Mapping a nanobody's grip on bacterial ribosomal protein bS6

The patch of target covered here is mostly the face of a β-sheet. Strand residues T7, I9, D11, Y60, Y86, R87 and Y89 form its core, and a loop carrying K47, F48 and A52 lies along one edge. It offers exposed aromatic rings, charges of both signs, and strand backbone that can accept or donate hydrogen bonds.

The target is bS6, a protein of the small ribosomal subunit, from Verrucomicrobiota. The binder is a nanobody. All structures and binding outcomes below were computed, not measured.

Target sequence: MKHYESTFILDIQGKEDGVDAAIADIKSTIEALGGKVSGTQRMDRRKFERQAGKLDHGYYLGVSFQLAPTKLGELKAKFQFDERVYRQYHLAKESKPAPTAA

Starting nanobody: QVQLQESGGGLVQAGGSLRLSCAKSGRTVDILEMGWFRQAPGKEREFVAAIDSKYGRTNYADSVKGRFTILRDKGMNTAYLQMNSLEPEDTAVYYCAARYFDPAENRPGEFWGQGTQVTVSS

Predicted structure:
């Protein structure tokens, strides 16, 4: 089991209805793979802040979870062609202290 | 640091065409979308066109639909704005902008170019 901090960029076209469904699907997928979700953080992404046109890739979703590293590929594959998920980034978080020089 | 550099601006007669380019340099980041904005003298900056990286979906301001085309390379290192049937009201400073995600820093961001002048004479 490793700890992951992943970011999903959800392509909701300005509609929040799909965000809750996507969160639920991401959480259940992690759990079905034997993982455990420890937290989610919805961090809305703003449009081009100068009131640009309709290009809005919406919502950044942070997910903190534990998952076996051998299962991460299956998680990626589940959402690779999901139209709600514009991008997914998975960062393994290792809590080992950095060596101290002093 | 990520930087955008516009080029291709200049003086053109009404009815003419120009093609703007926007080149990305600096740190490697995942570009999510690129777009063009413009600001005419005495006016607020307005959206012109944008294209997303994943699907190549485009959006245009109503004032430029049918005349302007946004393009990009597959790597999103360069975006282009083909401007046809130019009119004097298209005179403005044109800015390139991009939204990105930095996987090394695990954070989103956006950046803007310095602008390139387009002047359409009658």
């Amino acid at each position: 089991m490793k700890h992951y901090e992943s970011t999903f960029i959800l392509d909701i076209q300005g509609k929040e209805d799909g965000v809750d469904a996507a969160i639920a699907d991401i959480k259940s997928t992690i759990e079905a793979l034997g993982g455990k979700v420890s937290g989610t953080q919805r961090m809305d992404r703003r449009k081009f802040e100068r009131q640009a046109g309709k290009l809005d890739h919406g919502y950044y979703l942070g997910v903190s979870f534990q998952l076996a590293p051998t299962k991460l590929g299956e998680l990626k594959a589940k959402f690779q062609f999901d139209e709600r998920v514009y991008r997914q980034y998975h960062l393994a978080k290792e809590s080992k202290p950095a060596p101290t020089a002093a | 640091q990520v930087q955008l550099q516009e080029s291709g601006g200049g003086l053109v007669q009404a009815g003419g065409s120009l093609r703007l380019s926007c080149a990305k340099s600096g740190r490697t980041v995942d570009i999510l979308e690129m777009g063009w904005f413009r600001q005419a003298p005495g006016k607020e900056r307005e959206f012109v066109a944008a294209i997303d990286s994943k699907y190549g979906r485009t959006n245009y301001a109503d004032s430029v639909k049918g005349r302007f085309t946004i393009l990009r390379d597959k790597g999103m290192n360069t975006a282009y704005l083909q401007m046809n049937s130019l009119e004097p009201e298209d005179t403005a400073v044109y800015y390139c902008a991009a939204r990105y995600f930095d996987p090394a820093e695990n954070r989103p961001g956006e950046f803007w170019g310095q602008g390139t002048q387009v002047t359409v004479s009658s």

Residues are numbered sequentially along each chain, not by an antibody scheme. In the starting model, the binder's D30 (CDR1) paired with the target's R87, K54 (CDR2) held the backbone of V85 and Y86, and R57 (CDR2) paired with D11. CDR3 lay over T7, F48, Y60 and Y89. Each step below altered the best design so far, and its changes were carried forward only if the variant was predicted to bind better.

1. The K54V variant was predicted to bind the target worse. K54 sits in CDR2, where its side chain hydrogen-bonded to the backbone of the target's V85 and Y86 and also lay against Y86. The model gave no reliable position for V54. Valine's side chain cannot hydrogen-bond, so the loss of those bonds is a likely reason. The change was dropped.

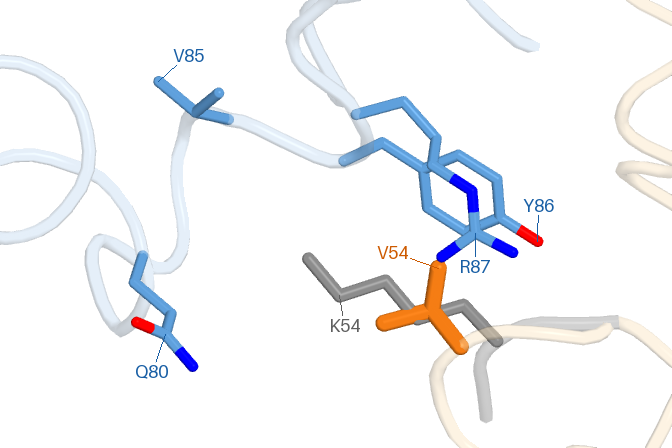
Close-up of K54V with the target's Q80, V85, Y86 and R87; the old side chain is gray, the new one orange and the target's residues blue. These views use one predicted model apiece and draw its polar contacts as dashes; the description keeps to bonds found in a majority of the models.

2. R99E and P103L on the target: probable improvement, by prediction. Both residues are in CDR3. R99 had hydrogen-bonded to the backbone of the target's R46 and rested on K47 and F48; E99 instead formed a salt bridge with the target's R45. L103 kept P103's contact with Y89. An acid probably suits this basic stretch of the target better than another base does. The binder also shifted, however, and the two changes were not separated. Both were carried forward.

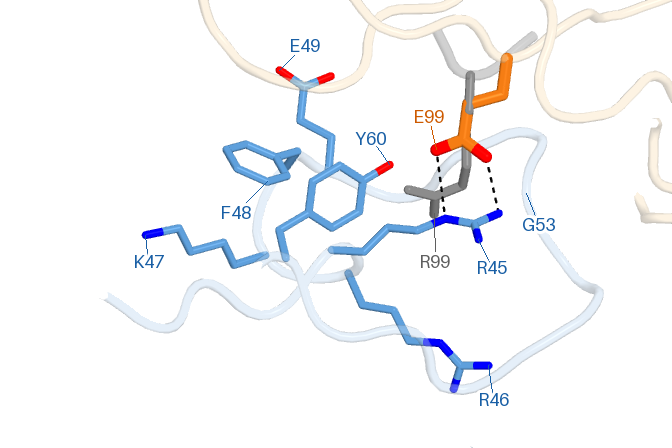
Close-up of R99E with the target's R45, R46, K47, F48, E49, G53 and Y60.

3. Tried A97I and P108Y, both in CDR3; binding to the target dropped, per model. Residue 97 made only marginal contact before and after, moving from the target's A52 to Q51. P108 had touched F48 and Y60, and Y108 kept only Y60. E33 of the binder also lost its contacts with the target's G53 and K54. Tyrosine lacks proline's rigid ring, which may have mattered, but the pair cannot be untangled. Neither change was kept.

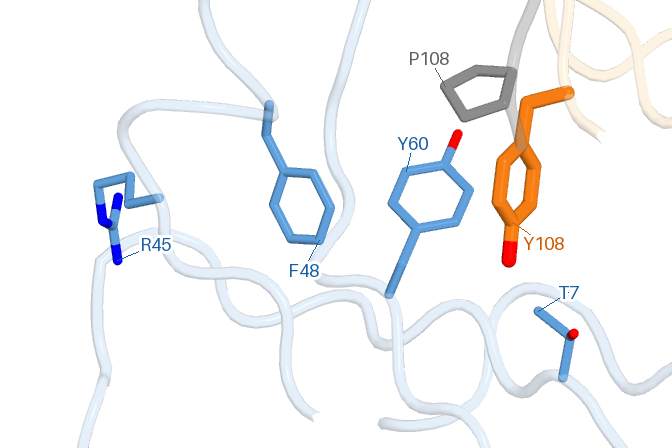
Close-up of P108Y with the target's T7, R45, F48 and Y60.

4. With D30N and K54H in place, the binder was predicted to underperform the best design so far by a wide margin. D30, in CDR1, had formed a salt bridge with the target's R87 and a hydrogen bond to Y89. K54 had held the backbone of V85 and packed against Y86. Neither new side chain could be placed with confidence. Asparagine has no charge to pair with R87, a probable part of the loss, though the share due to each change is unknown. Both were dropped.

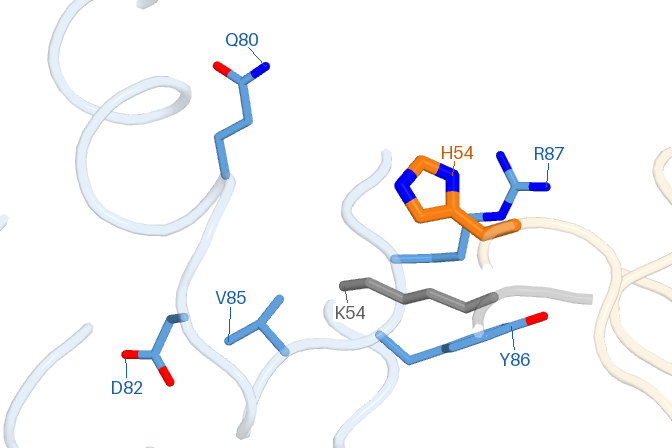
Close-up of K54H with the target's Q80, D82, V85, Y86 and R87.

5. The variant carrying D30G and E99D was predicted to bind the target far worse. It altered both acids that paired with target arginines: D30 with R87, and E99 with R45. The model was unsure where either new residue sat. Glycine has no side chain to reach R87, which probably hurt. Aspartate keeps the charge of glutamate on a shorter chain, and its own effect cannot be read here. Both changes were discarded.

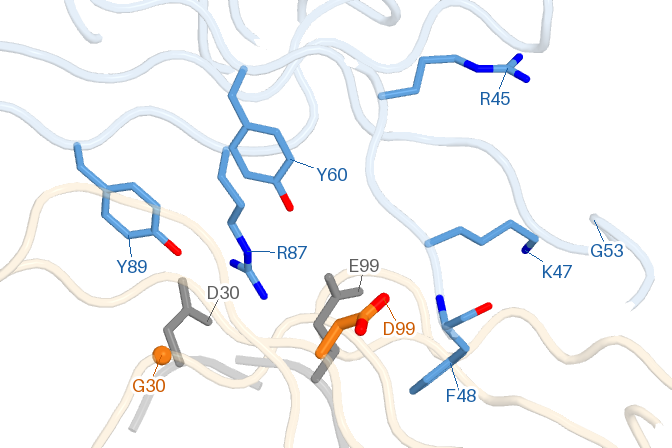
Close-up of E99D and D30G with the target's R45, K47, F48, G53, Y60, R87 and Y89.

6. E33L and P108T on the target: probable impairment, by prediction. E33, in CDR1, had made a salt bridge with the target's R45, hydrogen-bonded to the backbone of the target's K54, and rested on G53 and L55. L33 only grazed L55. In CDR3, T108 kept P108's contact with Y60 but lost F48. Leucine cannot pair with an arginine, so E33L may explain some of the drop, but the two changes came together. Neither was kept.

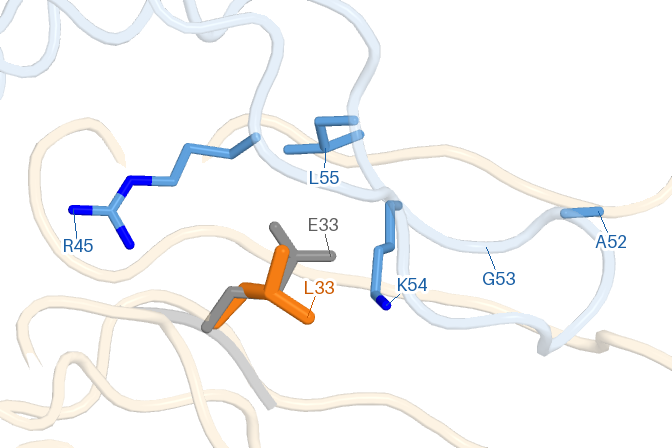
Close-up of E33L with the target's R45, A52, G53, K54 and L55.

7. Tried N106F; binding to the target rose, per model. In CDR3, N106 had made a single hydrogen bond to the target's T7. F106 lay across E5, S6, T7, Y89, H90 and L91. The binder shifted as well: D52 regained a hydrogen bond to Y86, while E33 gave up its contacts with G53 and K54 of the target. The large aromatic ring probably covers more of this strand surface than asparagine could. The change was carried forward.

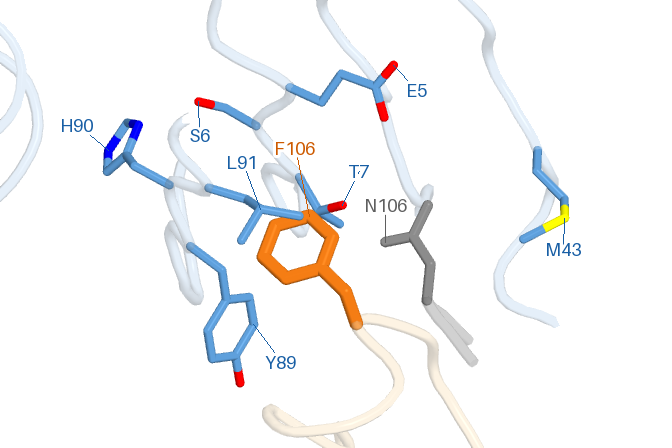
Close-up of N106F with the target's E5, S6, T7, M43, Y89, H90 and L91.

8. With P108F in place, the binder was predicted to underperform the best design so far. P108, near the end of CDR3, had touched only the target's Y60; F108 reached T7, I9 and Y60. Meanwhile F101 lost its contact with T7, and F106 lost S6. The new contacts do not explain a weaker result. Losing proline's rigidity is one possibility, and it would fit tyrosine and threonine at this position too. The change was dropped.

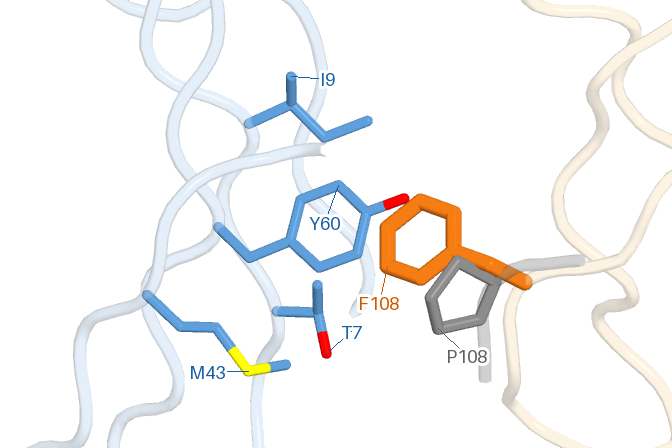
Close-up of P108F with the target's T7, I9, M43 and Y60.

9. The variant carrying D30M and K54Y was predicted to bind the target far worse. The old residues had made the salt bridge to R87 and the side-chain bonds to the backbone of V85 and Y86. Neither replacement was placed reliably. Methionine and tyrosine are both uncharged, so the missing charge at position 30, at 54 or at both is a plausible cause. Both changes were dropped.

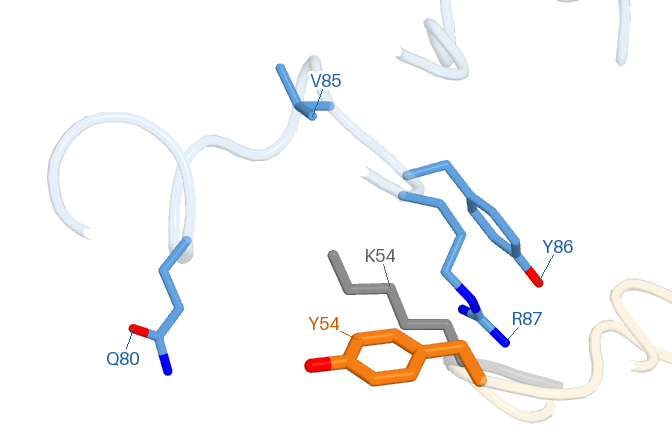
Close-up of K54Y, laid onto the earlier design's pose, with the target's Q80, V85, Y86 and R87.

10. D52Y on the target: probable impairment, and a large one, by prediction. D52, in CDR2, had hydrogen-bonded to the target's Y86 and packed against it. Y52 kept the packing and added D56 but lost the hydrogen bond, and neighboring Y55 came away from Y86. E33 regained its salt bridge with the target's R45, evidently without making up the difference. Tyrosine is much bulkier than aspartate and probably disturbed this close-fitting spot. The change was dropped.

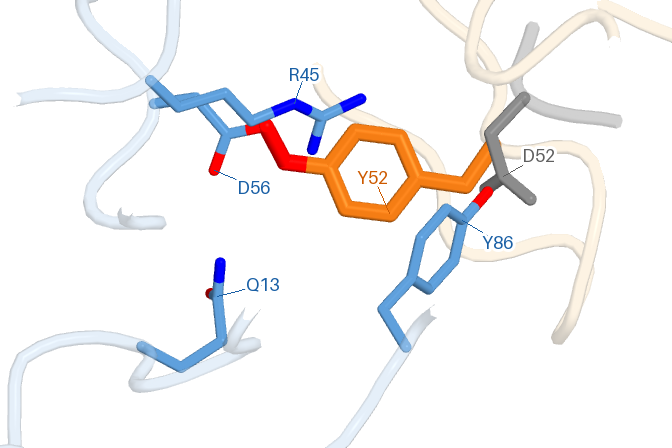
Close-up of D52Y with the target's Q13, R45, D56 and Y86.

11. Tried D30N and F106E; binding to the target dropped sharply, per model. N30 still touched Y89 but lost the salt bridge with R87. E106 gave up the broad contact made by F106, and although it paired with the target's K93, it sat near E5, which has the same charge. That repulsion probably counted against it, but the step does not show which change cost more. Both were dropped.

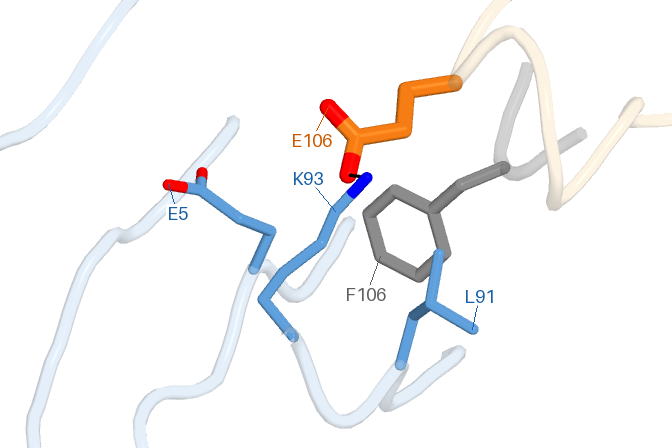
Close-up of F106E, with the old binder laid onto the new pose, and the target's E5, L91 and K93.

12. With Y55K and F106A in place, the binder was predicted to underperform the best design so far by a wide margin. In CDR2, K55 exchanged Y55's packing on Y86 for a salt bridge with the target's D11. In CDR3, A106 was left just grazing T7. The binder shifted, and E99 lost its hydrogen bond to Y60. Alanine is too small to cover what phenylalanine covered, which probably accounts for some of the loss. Neither change was kept.

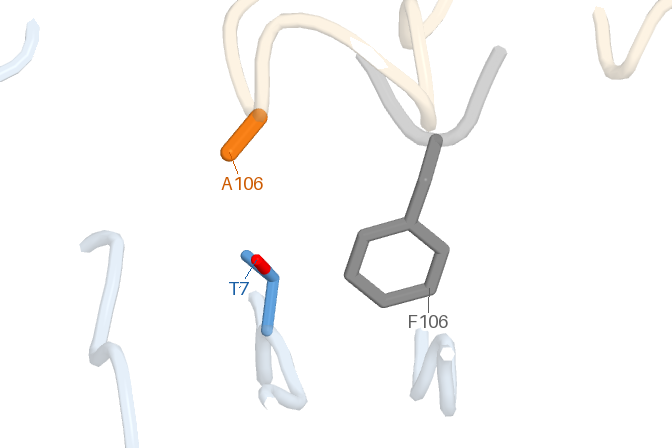
Close-up of F106A, with the old binder laid onto the new pose, and the target's T7.

13. The variant carrying L32H and F106L was predicted to bind the target far worse. L32, in CDR1, had packed on I9, Y86 and R87. H32 kept its backbone bond to Y86 and the contact with R87, and gained a hydrogen bond to Y60, but left I9. L106 touched only L91 of the six residues F106 had covered. Leucine is smaller than phenylalanine and has no aromatic ring, a likely contributor. Both changes were dropped.

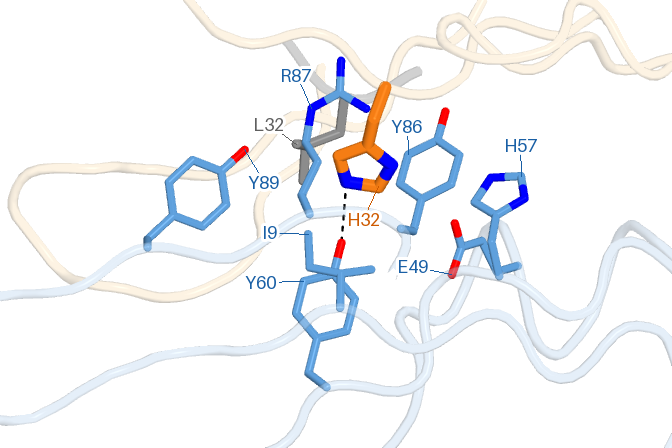
Close-up of L32H with the target's I9, E49, H57, Y60, Y86, R87 and Y89.

14. F101R on the target: probable impairment, again large, by prediction. F101, in CDR3, had rested on the target's T7 and Y89. The model found no dependable position for R101. A charged, flexible side chain is probably a poor substitute for a greasy ring against Y89. The change was dropped.

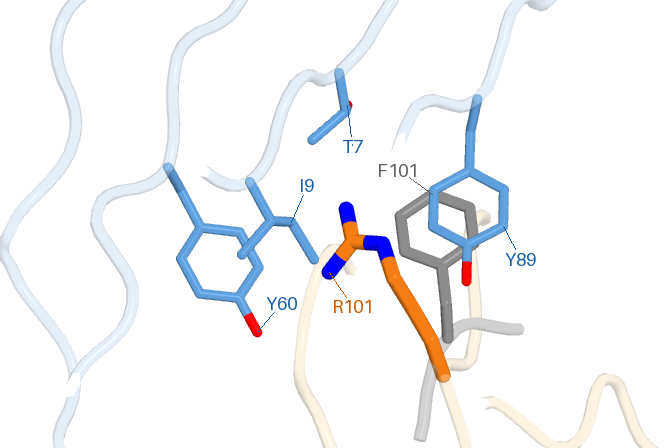
Close-up of F101R with the target's T7, I9, Y60 and Y89.

15. Tried L32Q and D52M; binding to the target dropped sharply, per model. Q32 kept every contact of L32 and added hydrogen bonds to R87 and Y89, so nothing in its contacts accounts for the loss. M52 still packed on Y86 but lost D52's hydrogen bond to it. Methionine's uncharged side chain is a poor hydrogen-bonding partner, which makes D52M the likelier culprit, though this was not isolated. Both changes were dropped.

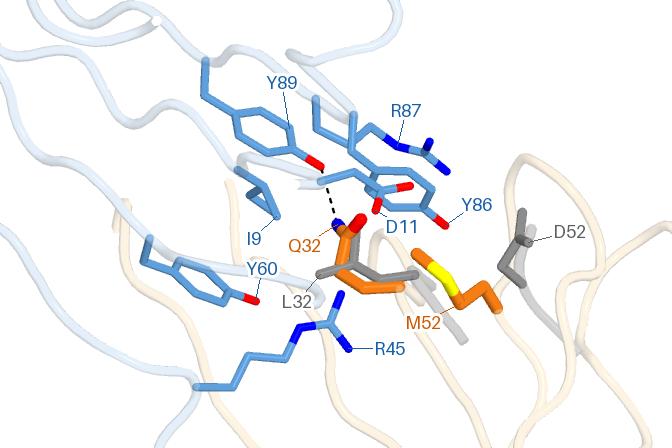
Close-up of L32Q and D52M with the target's I9, D11, R45, Y60, Y86, R87 and Y89.

16. With F106L alone in place, the binder was predicted to underperform the best design so far. L106 made only slight contact with L91, where F106 had covered E5, S6, T7, Y89, H90 and L91. P108 picked up a contact with M43. The smaller, non-aromatic side chain probably leaves much of this surface bare. The change was dropped.

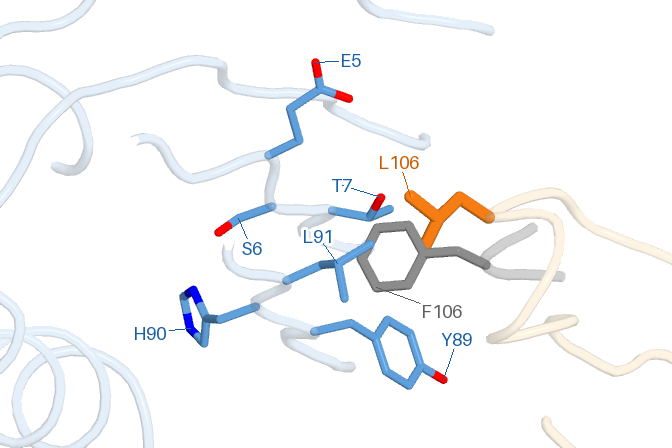
Close-up of F106L with the target's E5, S6, T7, Y89, H90 and L91.

17. The variant carrying R57K and F106L was predicted to bind the target far worse. R57, in CDR2, had formed a salt bridge with the target's D11; K57 merely brushed L55. L106 lightly touched T7, M43 and F48. F106L alone had brought a smaller predicted drop, so R57K probably added a cost of its own. Lysine carries the same charge as arginine, so charge alone does not explain it. Both changes were dropped.

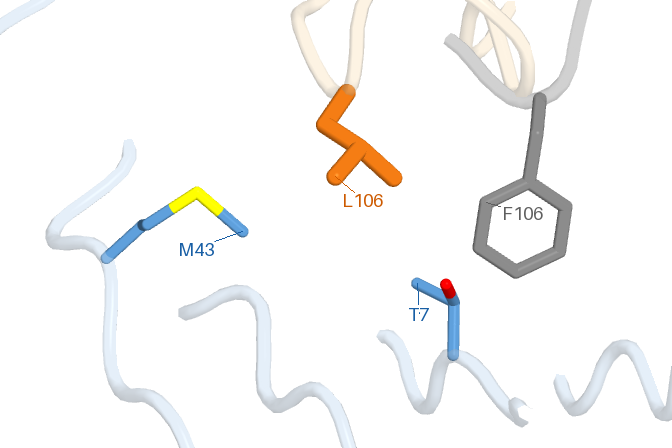
Close-up of F106L in the variant that also carries R57K, with the old binder laid onto the new pose, and the target's T7 and M43.

18. Y55G and E99M on the target: probable impairment, by prediction. G55 kept no lasting contact with the target, where Y55 had packed on Y86. M99 moved onto F48 and D56, giving up E99's salt bridge with R45 and hydrogen bond to Y60. D52 also lost its hydrogen bond to Y86. Uncharged methionine cannot pair with R45, a probable part of the loss, but the two changes were not separated. Neither was kept.

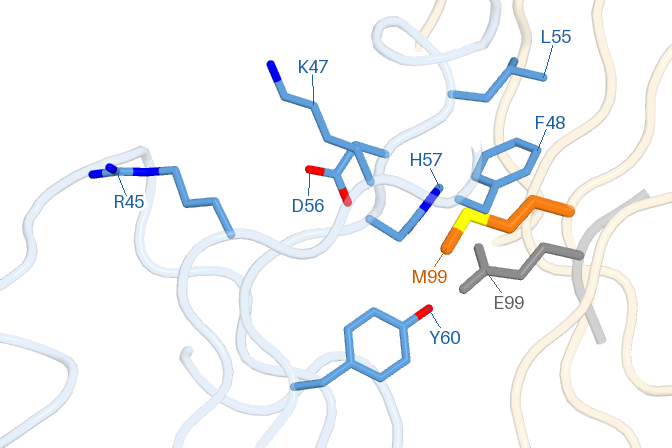
Close-up of E99M with the target's R45, K47, F48, L55, D56, H57 and Y60.

The best design overall was the one from step 7, carrying R99E, P103L and N106F. It was predicted to bind far better than the starting nanobody, and its interface was modelled with confidence.

Final nanobody: QVQLQESGGGLVQAGGSLRLSCAKSGRTVDILEMGWFRQAPGKEREFVAAIDSKYGRTNYADSVKGRFTILRDKGMNTAYLQMNSLEPEDTAVYYCAAEYFDLAEFRPGEFWGQGTQVTVSS

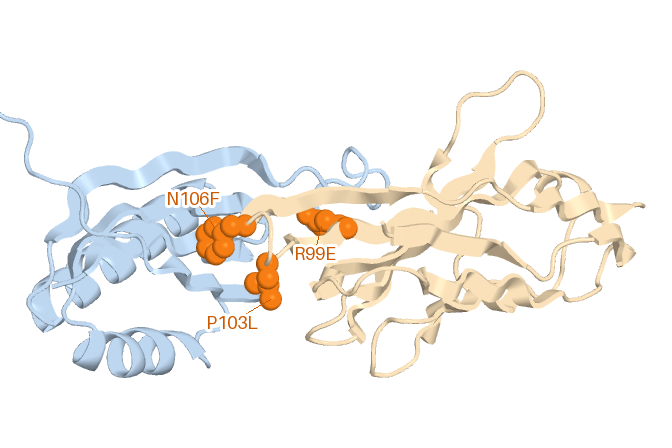
The whole final complex, with the target in pale blue, the binder in pale orange, and the side chains that differ from the start shown as orange spheres.

What does this target want from a binder? The clearest preference is at position 106, where the predictions favor a large aromatic side chain over the strand surface from E5 to T7 and from Y89 to L91. Phenylalanine beat asparagine on its own, and leucine on its own lost ground. Alanine and glutamate also fell short, though in company with other changes. At 101, too, the predictions favor keeping the aromatic ring and avoiding arginine.

Charges need to match their partners. An acid at 30 faces the target's R87, and an acid at 99 faces R45. Every replacement of D30 went with a large predicted loss, but never alone, and the gain from R99E came together with P103L. At 57, arginine looks better than lysine for meeting D11.

Around Y86, the predictions favor lysine at 54 and aspartate at 52; K54V and D52Y each lost on their own. Tyrosine at 55 and leucine at 32 are sensible to keep, on weaker evidence, since their replacements were always paired with other changes. The same doubt applies to E33 and A97.

Proline at 108 is also favored. Phenylalanine there touched more of the target and was still predicted to bind worse, a reminder that added contacts do not guarantee a better design. What to avoid, then, is uncharged side chains facing R87, small or acidic ones at 106, and bulk at 52.